Client: The target is a bacterial universal stress protein: MYKRILVPIDLQQDDRARRLGLNRAVELCRFYHAKLFALTVVPDMGMPIVAHYFPEDAGDKIVAEAETMLHEMVDSYIPDDIEVQHLVAQGSIYRRILRMAEKVDADLIVMPAHRMKLQDYLLGSNTAKVVRHAPCSVLVVRCDNDDCYELYEQNG

My starting minibinder is: MSEEERRRRRARRALRALREAMEEMGFEVDKKEPPVLPLEPDASDEAVESLLEKLLALAPGDVLVKVDPDGIIFSLPPGGLLVRIRRRKR

This is the structural model for those sequences.
């Protein structure tokens, strides 16, 4: 029985890919009556759109903008009956996911897997490292169509 | 044949294919219980990743991974196969 579910969200992912991970996490929160922890990690390279506007103090502005974008996304996709906590971290993607899972005492992390066209799957480096090192269970969400993307792994 | 029976036949075929794939990879699969696959103590992260990728290809849905002190457990979706990878003590 899961009570504290962490879902990492890539704010630069297209809308369809994001909804697959979020929808699964919402289904689980309803089934278990769990609290959802929605985490976005700002990579060390930052988010291009925020860095474009605020180059001199981009670090603080990038985190603040990520928080705003995360809040808007949660409001758009997460039903009001789900208890959600918004989380923003900066740094190495998989390391921050693992650290946040410990910090909020998560008992489940929801991670994606990418489907290759020939029915092969590729975990991507972040999902593989989270699965190997997680302090709790990890649900690897299988995507059955071409809308799936690696979490934070572009051009891969 | 009902839709439920067709679902059960597909599930049985998927389970046989998964067992054959795991045996081909060198794991022992217990026929009487959900498989608990021993994993060598020095198995690499790449070996675990490769197995999970093969399980994802064969599973009818999402794969739940649980890590406990004795190893890694893969749970395939509802009514599916529970696969445990346990480190062997040799």
């Amino acid at each position: 029985m899961y009570k504290r579910i962490l879902v990492p969200i890539d704010l630069q992912q297209d809308d369809r890919a994001r909804r697959l991970g979020l929808n699964r996490a919402v289904e689980l929160c309803r089934f278990y009556h769990a609290k959802l922890f929605a985490l976005t990690v700002v990579p060390d390279m930052g988010m291009p759109i925020v860095a474009h506007y605020f180059p001199e103090d981009a670090g603080d502005k990038i985190v603040a903008e990520a928080e705003t974008m995360l809040h808007e996304m949660v409001d758009s996709y997460i039903p009001d009956d789900i208890e959600v906590q918004h989380l923003v971290a900066q740094g190495s993607i998989y390391r921050r996911i693992l650290r946040m899972a410990e910090k909020v005492d998560a008992d489940l992390i929801v991670m994606p897997a990418h489907r290759m066209k020939l029915q092969d799957y590729l975990l991507g480096s972040n999902t593989a490292k989270v699965v190997r090192h997680a302090p709790c269970s990890v649900l690897v969400v299988r995507c059955d169509n071409d809308d799936c993307y690696e979490l934070y792994e572009q051009n891969g | 044949m009902s839709e439920e029976e067709r679902r059960r036949r597909r599930a049985r075929r998927a389970l046989r294919a998964l067992r054959e794939a795991m045996e081909e990879m060198g794991f022992e699969v217990d026929k009487k219980e959900p498989p608990v696959l021993p994993l060598e103590p020095d198995a690499s992260d790449e070996a675990v990743e490769s197995l999970l990728e093969k399980l994802l290809a064969l599973a009818p849905g999402d794969v739940l991974v649980k890590v406990d002190p004795d190893g890694i457990i893969f749970s395939l979706p509802p009514g599916g196969l529970l696969v445990r990878i346990r480190r062997r003590k040799r």

Consultant: Every structure and outcome here comes from a computed prediction of the complex, not from measurement.

Client: The first round makes Leu52Phe and Glu53Met in the binder's second helix and Val63Tyr in its second strand. The starting design has no reliable placement on the target, so their old contacts are unknown. Is predicted binding up, down or flat?

Consultant: Down. This variant also lacks a dependable pose, so contacts cannot explain the drop. The starting design remains our reference, the best so far, on which each round builds.

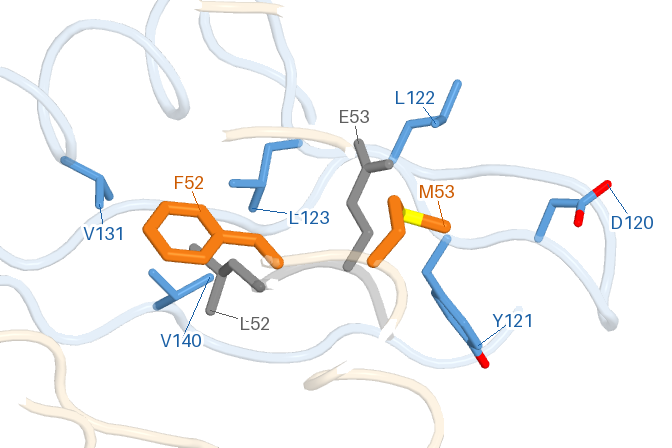
Glu53Met and Leu52Phe near target Tyr121, Leu123 and Val131, with old side chains gray, new ones orange and target residues blue. Throughout, dashed lines are the polar contacts of just the one model drawn; the text follows the consensus of the predictions, so the two can differ.

Client: Leu56Asp changes another second-helix residue with unknown contacts. I claim it improves predicted binding. Agree or disagree?

Consultant: Disagree; it is predicted to bind worse. The placement stays uncertain, but aspartate is charged and a poor helix former, and either property could be unwelcome here.

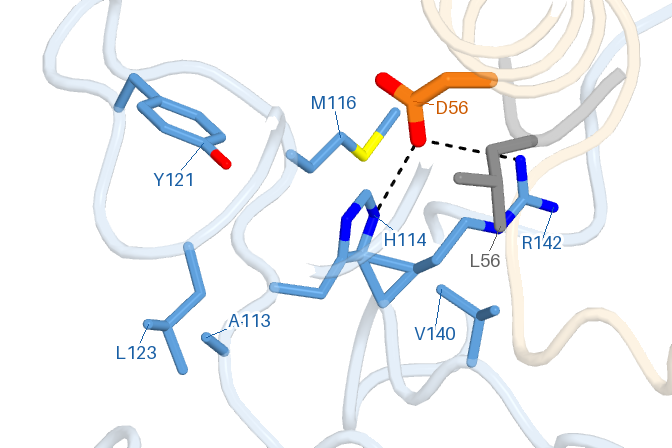
Leu56Asp with target Leu123, Val140 and Arg142.

Client: True or false: Leu56Ile, at that same position, weakens predicted binding.

Consultant: False; predicted binding barely shifts, and the reference stands. Ile56 is modelled against target Leu123, Val140 and Arg142, with a backbone hydrogen bond to Arg142. That largely greasy patch may explain why isoleucine substitutes for leucine better than aspartate does.

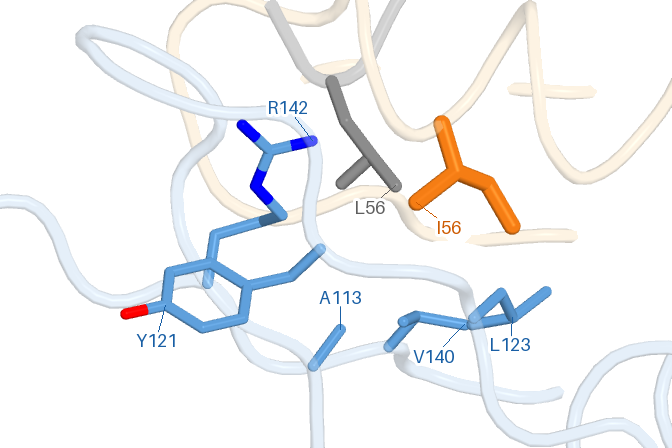
Leu56Ile with target Leu123, Val140 and Arg142.

Client: Next come Arg10Ile in the first helix, Gly61Leu in a loop and Val67Pro in the second strand, all without known contacts. Would you expect them to loosen the binder's hold?

Consultant: No, the predicted hold tightens, and this becomes the reference. Pro67 rests on target Cys136, Leu61 grazes target Arg142, and Ile10 has no lasting contact. Losing a glycine and gaining a proline may stiffen the binder around its second strand, though no swap can take the credit alone.

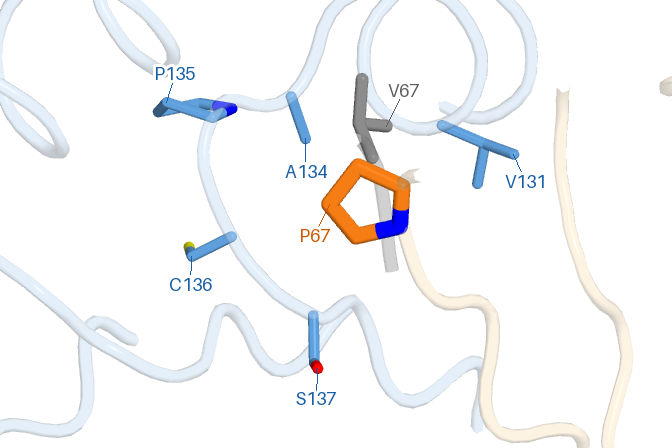
Val67Pro with target Pro135, Cys136 and Ser137.

Client: Binder Glu3 and Arg6 have no steady partners, while Asp45 forms a salt bridge with target Arg132. Do Glu3His, Arg6Lys and Asp45Asn hurt?

Consultant: No, predicted binding is essentially unchanged, so we keep the reference. His3 hydrogen-bonds to target Asp146, Lys6 meets target Tyr149, and binder Arg9 pairs with target Glu153. Asn45 holds target Arg132 by a hydrogen bond instead, and binder Ile72 loses touch with that arginine. Gains and losses may cancel.

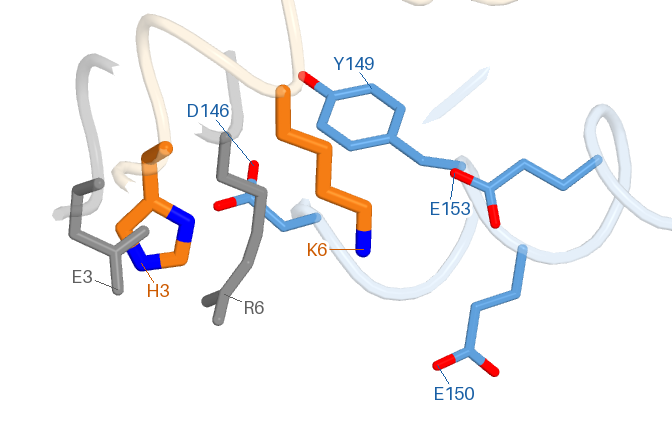
Arg6Lys and Glu3His near target Asp146 and Tyr149, with the old binder laid onto the new pose.

Client: Pro78Ala replaces a loop residue with no consistent target contact. Up, down or flat?

Consultant: Up by a large margin in the prediction, making this the reference. Ala78 shows no steady contact in this round either, but neighbouring Pro77 now leans on target Leu139, while binder Ile72 leaves target Arg132. Removing the second of two consecutive prolines plausibly frees the loop to fit better.

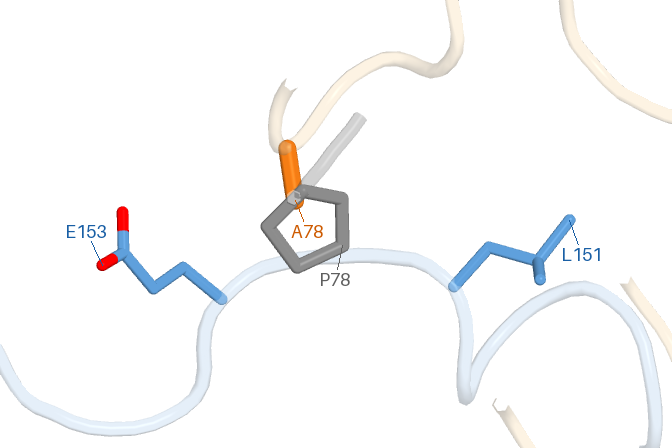
Pro78Ala with target Leu151 and Glu153.

Client: Now take Arg6Leu, Leu61Glu and Asp62Ser. Arg6 has no regular partner, and Leu61 brushes target Arg142. Asp62 salt-bridges target Arg24, touches Val141 and hydrogen-bonds to the target backbone at Arg142 and Cys143. I claim better predicted binding. Agree?

Consultant: Disagree; it is predicted to bind far worse. The pose shifts, Glu61 takes over the bridge to target Arg24 and bonds backbone to backbone with Arg142, and Ser62 lies against target Leu139. Binder Glu49 loses its bridge to target Lys129. Moving the acid along by one residue may pull the interface out of alignment, but the swaps are not separated.

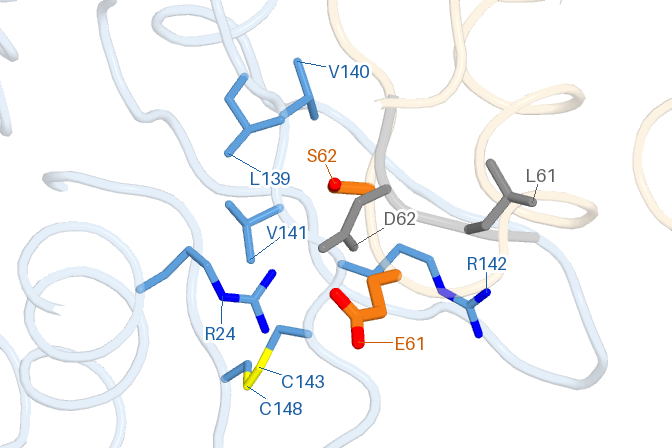
Asp62Ser and Leu61Glu with target Arg24, Leu139 and Arg142.

Client: Back on the reference, Leu61 only skims target Arg142. True or false: Leu61Val weakens predicted binding.

Consultant: False, it is predicted to bind more strongly and becomes the reference. Val61 nestles against target Leu151, as does binder Ile10, and binder Arg6 gains a salt bridge to target Glu150. The shorter, branched side chain probably lets this end of the target settle against the first helix.

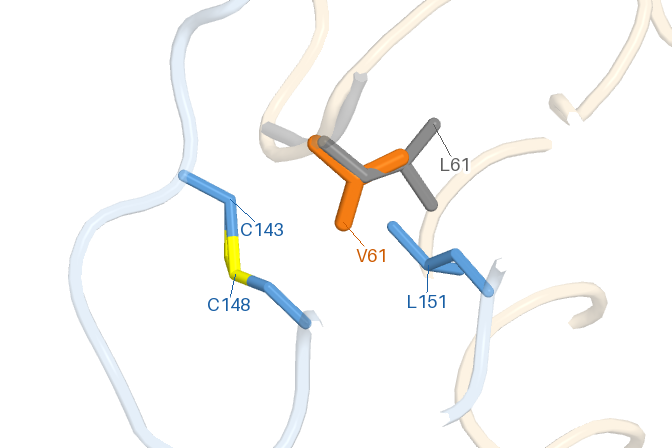
Leu61Val with target Cys143, Cys148 and Leu151.

Client: Binder Leu52 sits against target Val131 and Arg132, Ala57 bonds through its backbone to target Arg142, and Arg86, in the fourth strand, has no stable contact. Would you expect Leu52Phe, Ala57Glu and Arg86Gln to loosen the hold?

Consultant: Yes, the modelled hold loosens. Glu57 keeps the backbone bond, and Phe52 keeps target Arg132 but loses Val131. Other contacts form around that arginine, while the first helix loses its polar links to target Glu150. The ring may fit poorly, although both losing variants with Phe52 carry other swaps.

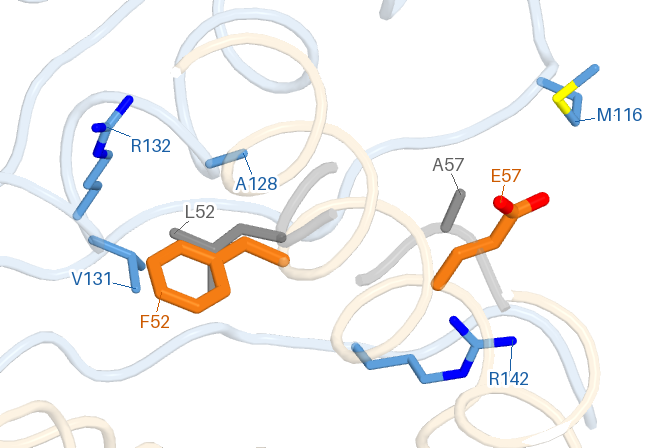
Leu52Phe and Ala57Glu with target Val131, Arg132 and Arg142.

Client: Binder Val63 and Val65 pair backbones with target Val140 and Val138, and Val65 also touches target Val131. Loop residue Pro35 has no steady partner. Do Pro35Val, Val63Thr and Val65Ala hurt?

Consultant: Yes, predicted binding suffers badly. Both backbone pairings and the Val131 contact survive, and Val35 gains no partner, but binder Ile10 and Val61 lose target Leu151. Alanine is smaller and less suited to strands, and threonine is more polar, so the strand may be less well supported. The loop swap could also contribute.

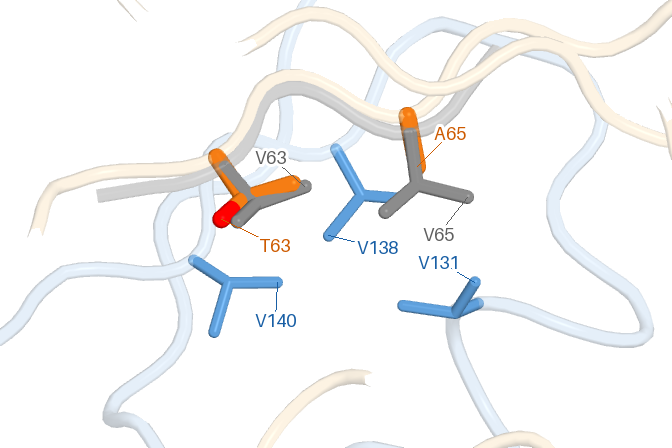
Val65Ala and Val63Thr with target Val131, Val138 and Val140.

Client: Consider Arg9Asn, Ala59Gly and Leu76Asp. Arg9 has no lasting contact, Ala59's backbone bonds to target Arg142, and Leu76 just reaches target Leu151. Up, down or flat?

Consultant: Sharply down, as computed. Gly59 keeps its bond and neither Asn9 nor Asp76 steadily engages the target, but the pose moves, and binder Arg6 and Arg7 let go of target Glu150. A charge near the target's leucine, a floppier loop or a less stable helix could each be responsible.

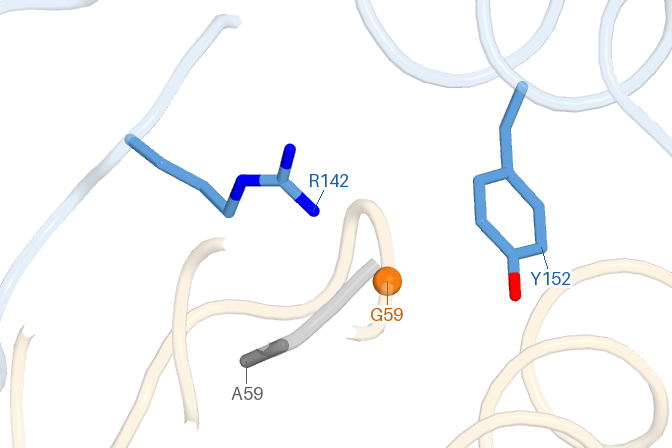
Ala59Gly near target Arg142 and Tyr152, with the old binder laid onto the new pose.

Client: Phe27Val alters a loop residue with no regular target contact. My claim is that predicted binding improves. Agree or disagree?

Consultant: Disagree; it is predicted to bind worse. Val27 is also off the interface, yet binder Arg7 loses its hydrogen bond to the backbone of target Glu150. Direct contacts don't explain this; perhaps the ring supports the binder's own fold.

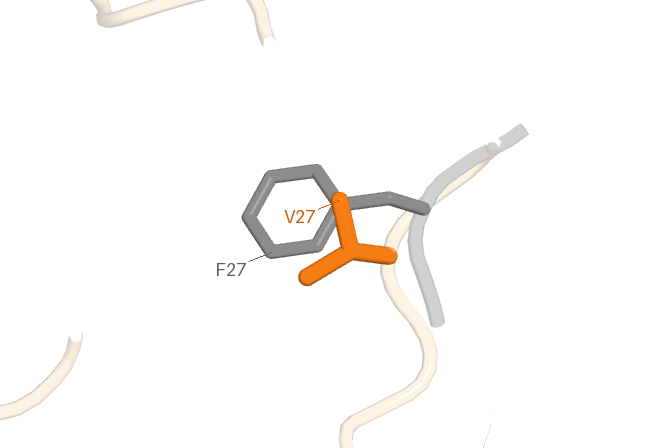
Phe27Val, with no target residue close enough to draw.

Client: Binder Lys32 is another loop residue without a target partner. True or false: Lys32Gly weakens predicted binding.

Consultant: False; the prediction hardly moves, and the reference stays. Gly32 finds no partner either, suggesting that this side chain is dispensable.

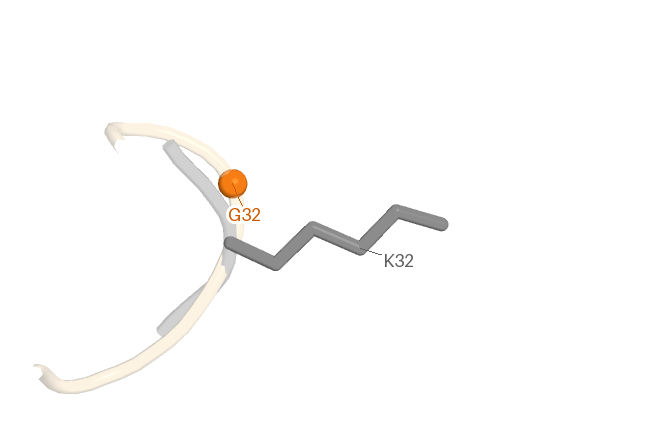
Lys32Gly, with no target residue near enough to show.

Client: Binder Glu49 lies against target Lys129 and Arg132, salt-bridging the lysine and hydrogen-bonding to target His133. Would you expect Glu49Asn to loosen the hold?

Consultant: No, the computed hold is about the same, and we keep Glu49. Asn49 trades those contacts for a hydrogen bond to target Arg132, which binder Asp45 also engages more fully. This polar patch seems to accept more than one arrangement.

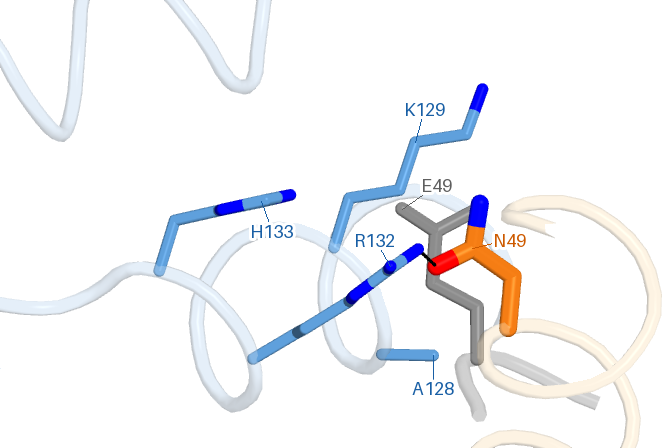
Glu49Asn with target Lys129, Arg132 and His133.

Client: Does Ala57Glu alone hurt? The alanine's backbone bonds to target Arg142.

Consultant: No, predicted binding is essentially level, so the reference holds. Glu57 makes the same bond, which needs no particular side chain. That points to Leu52Phe or Arg86Gln as the likelier cause of their earlier joint loss.

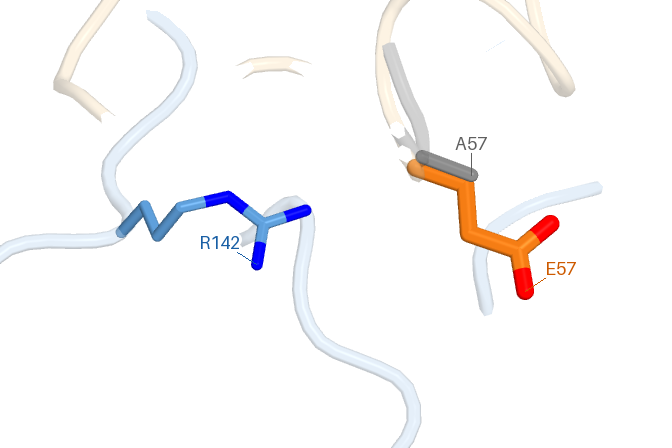
Ala57Glu with target Arg142.

Client: Now combine Glu20Arg, Asp45Glu and Ala57Glu. Glu20, in the first helix, has no steady contact, Asp45 bridges to target Arg132 and touches His133, and Ala57 has its backbone bond. Up, down or flat?

Consultant: Flat in the prediction, and none is adopted. Arg20 stays unengaged, Glu57 retains the bond, and Glu45 keeps the salt bridge, though both it and binder Glu49 lose target His133. Either acid can apparently reach the flexible arginine.

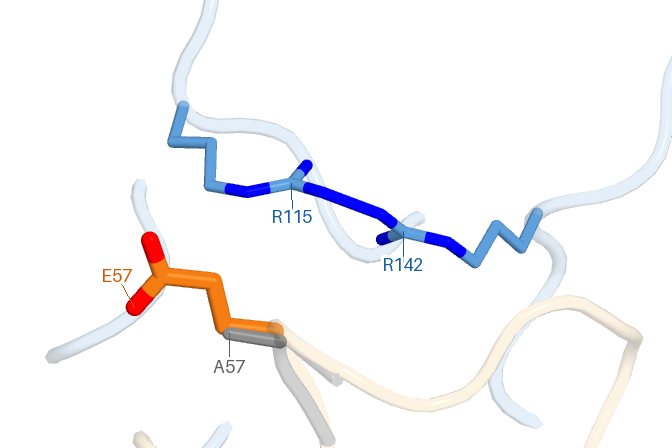
Ala57Glu with target Arg115 and Arg142.

Client: Binder Val48, in the second helix, presses against target Arg132. I claim Val48Ser improves predicted binding. Agree?

Consultant: Disagree; it is predicted to bind worse. Ser48 scarcely reaches that arginine. Arginine has a hydrocarbon stem beneath its charged tip, which valine probably covers better than small, polar serine.

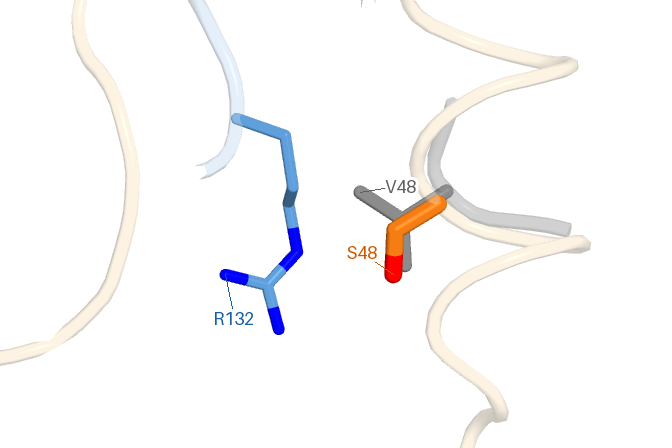
Val48Ser with target Arg132.

Client: Which design comes out best overall?

Consultant: The one carrying Arg10Ile, Gly61Val, Val67Pro and Pro78Ala. It has a confidently modelled interface and is predicted to bind far better than the start: MSEEERRRRIARRALRALREAMEEMGFEVDKKEPPVLPLEPDASDEAVESLLEKLLALAPVDVLVKPDPDGIIFSLPAGGLLVRIRRRKR

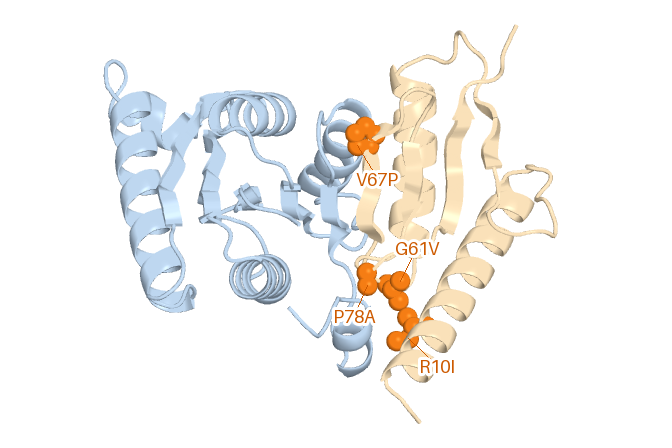
The final complex, with the target pale blue, the binder pale orange and side chains that differ from the start as orange spheres.

Client: What does this target want from a binder?

Consultant: The predictions favor a strand that pairs with target Val138 and Val140, using binder Val63 and Val65, with Leu64 on target Leu139 and Pro67 on target Cys136. Just before it, Asp62 ties into target Arg24 and the backbone of Arg142 and Cys143.

They also favor nonpolar residues around target Leu151: binder Ile10, Val61, Pro77 and Ala78, whose backbone bonds to that leucine in the final model. Nearby, binder Arg6 and Arg7 engage target Glu150. The second helix offers aliphatic side chains at 48, 52 and 56 to target Val131, Arg132 and Val140, while polar binder positions 45 and 49 allow some variation, as do 32 and 57.

The predictions argue against serine at binder position 48, aspartate at 56, proline at 78 and trimming Phe27 to valine. Less certainly, since those swaps come in groups, they discourage a ring at 52, moving the acid off 62, replacing the valines at 63 and 65, and a charge at 76.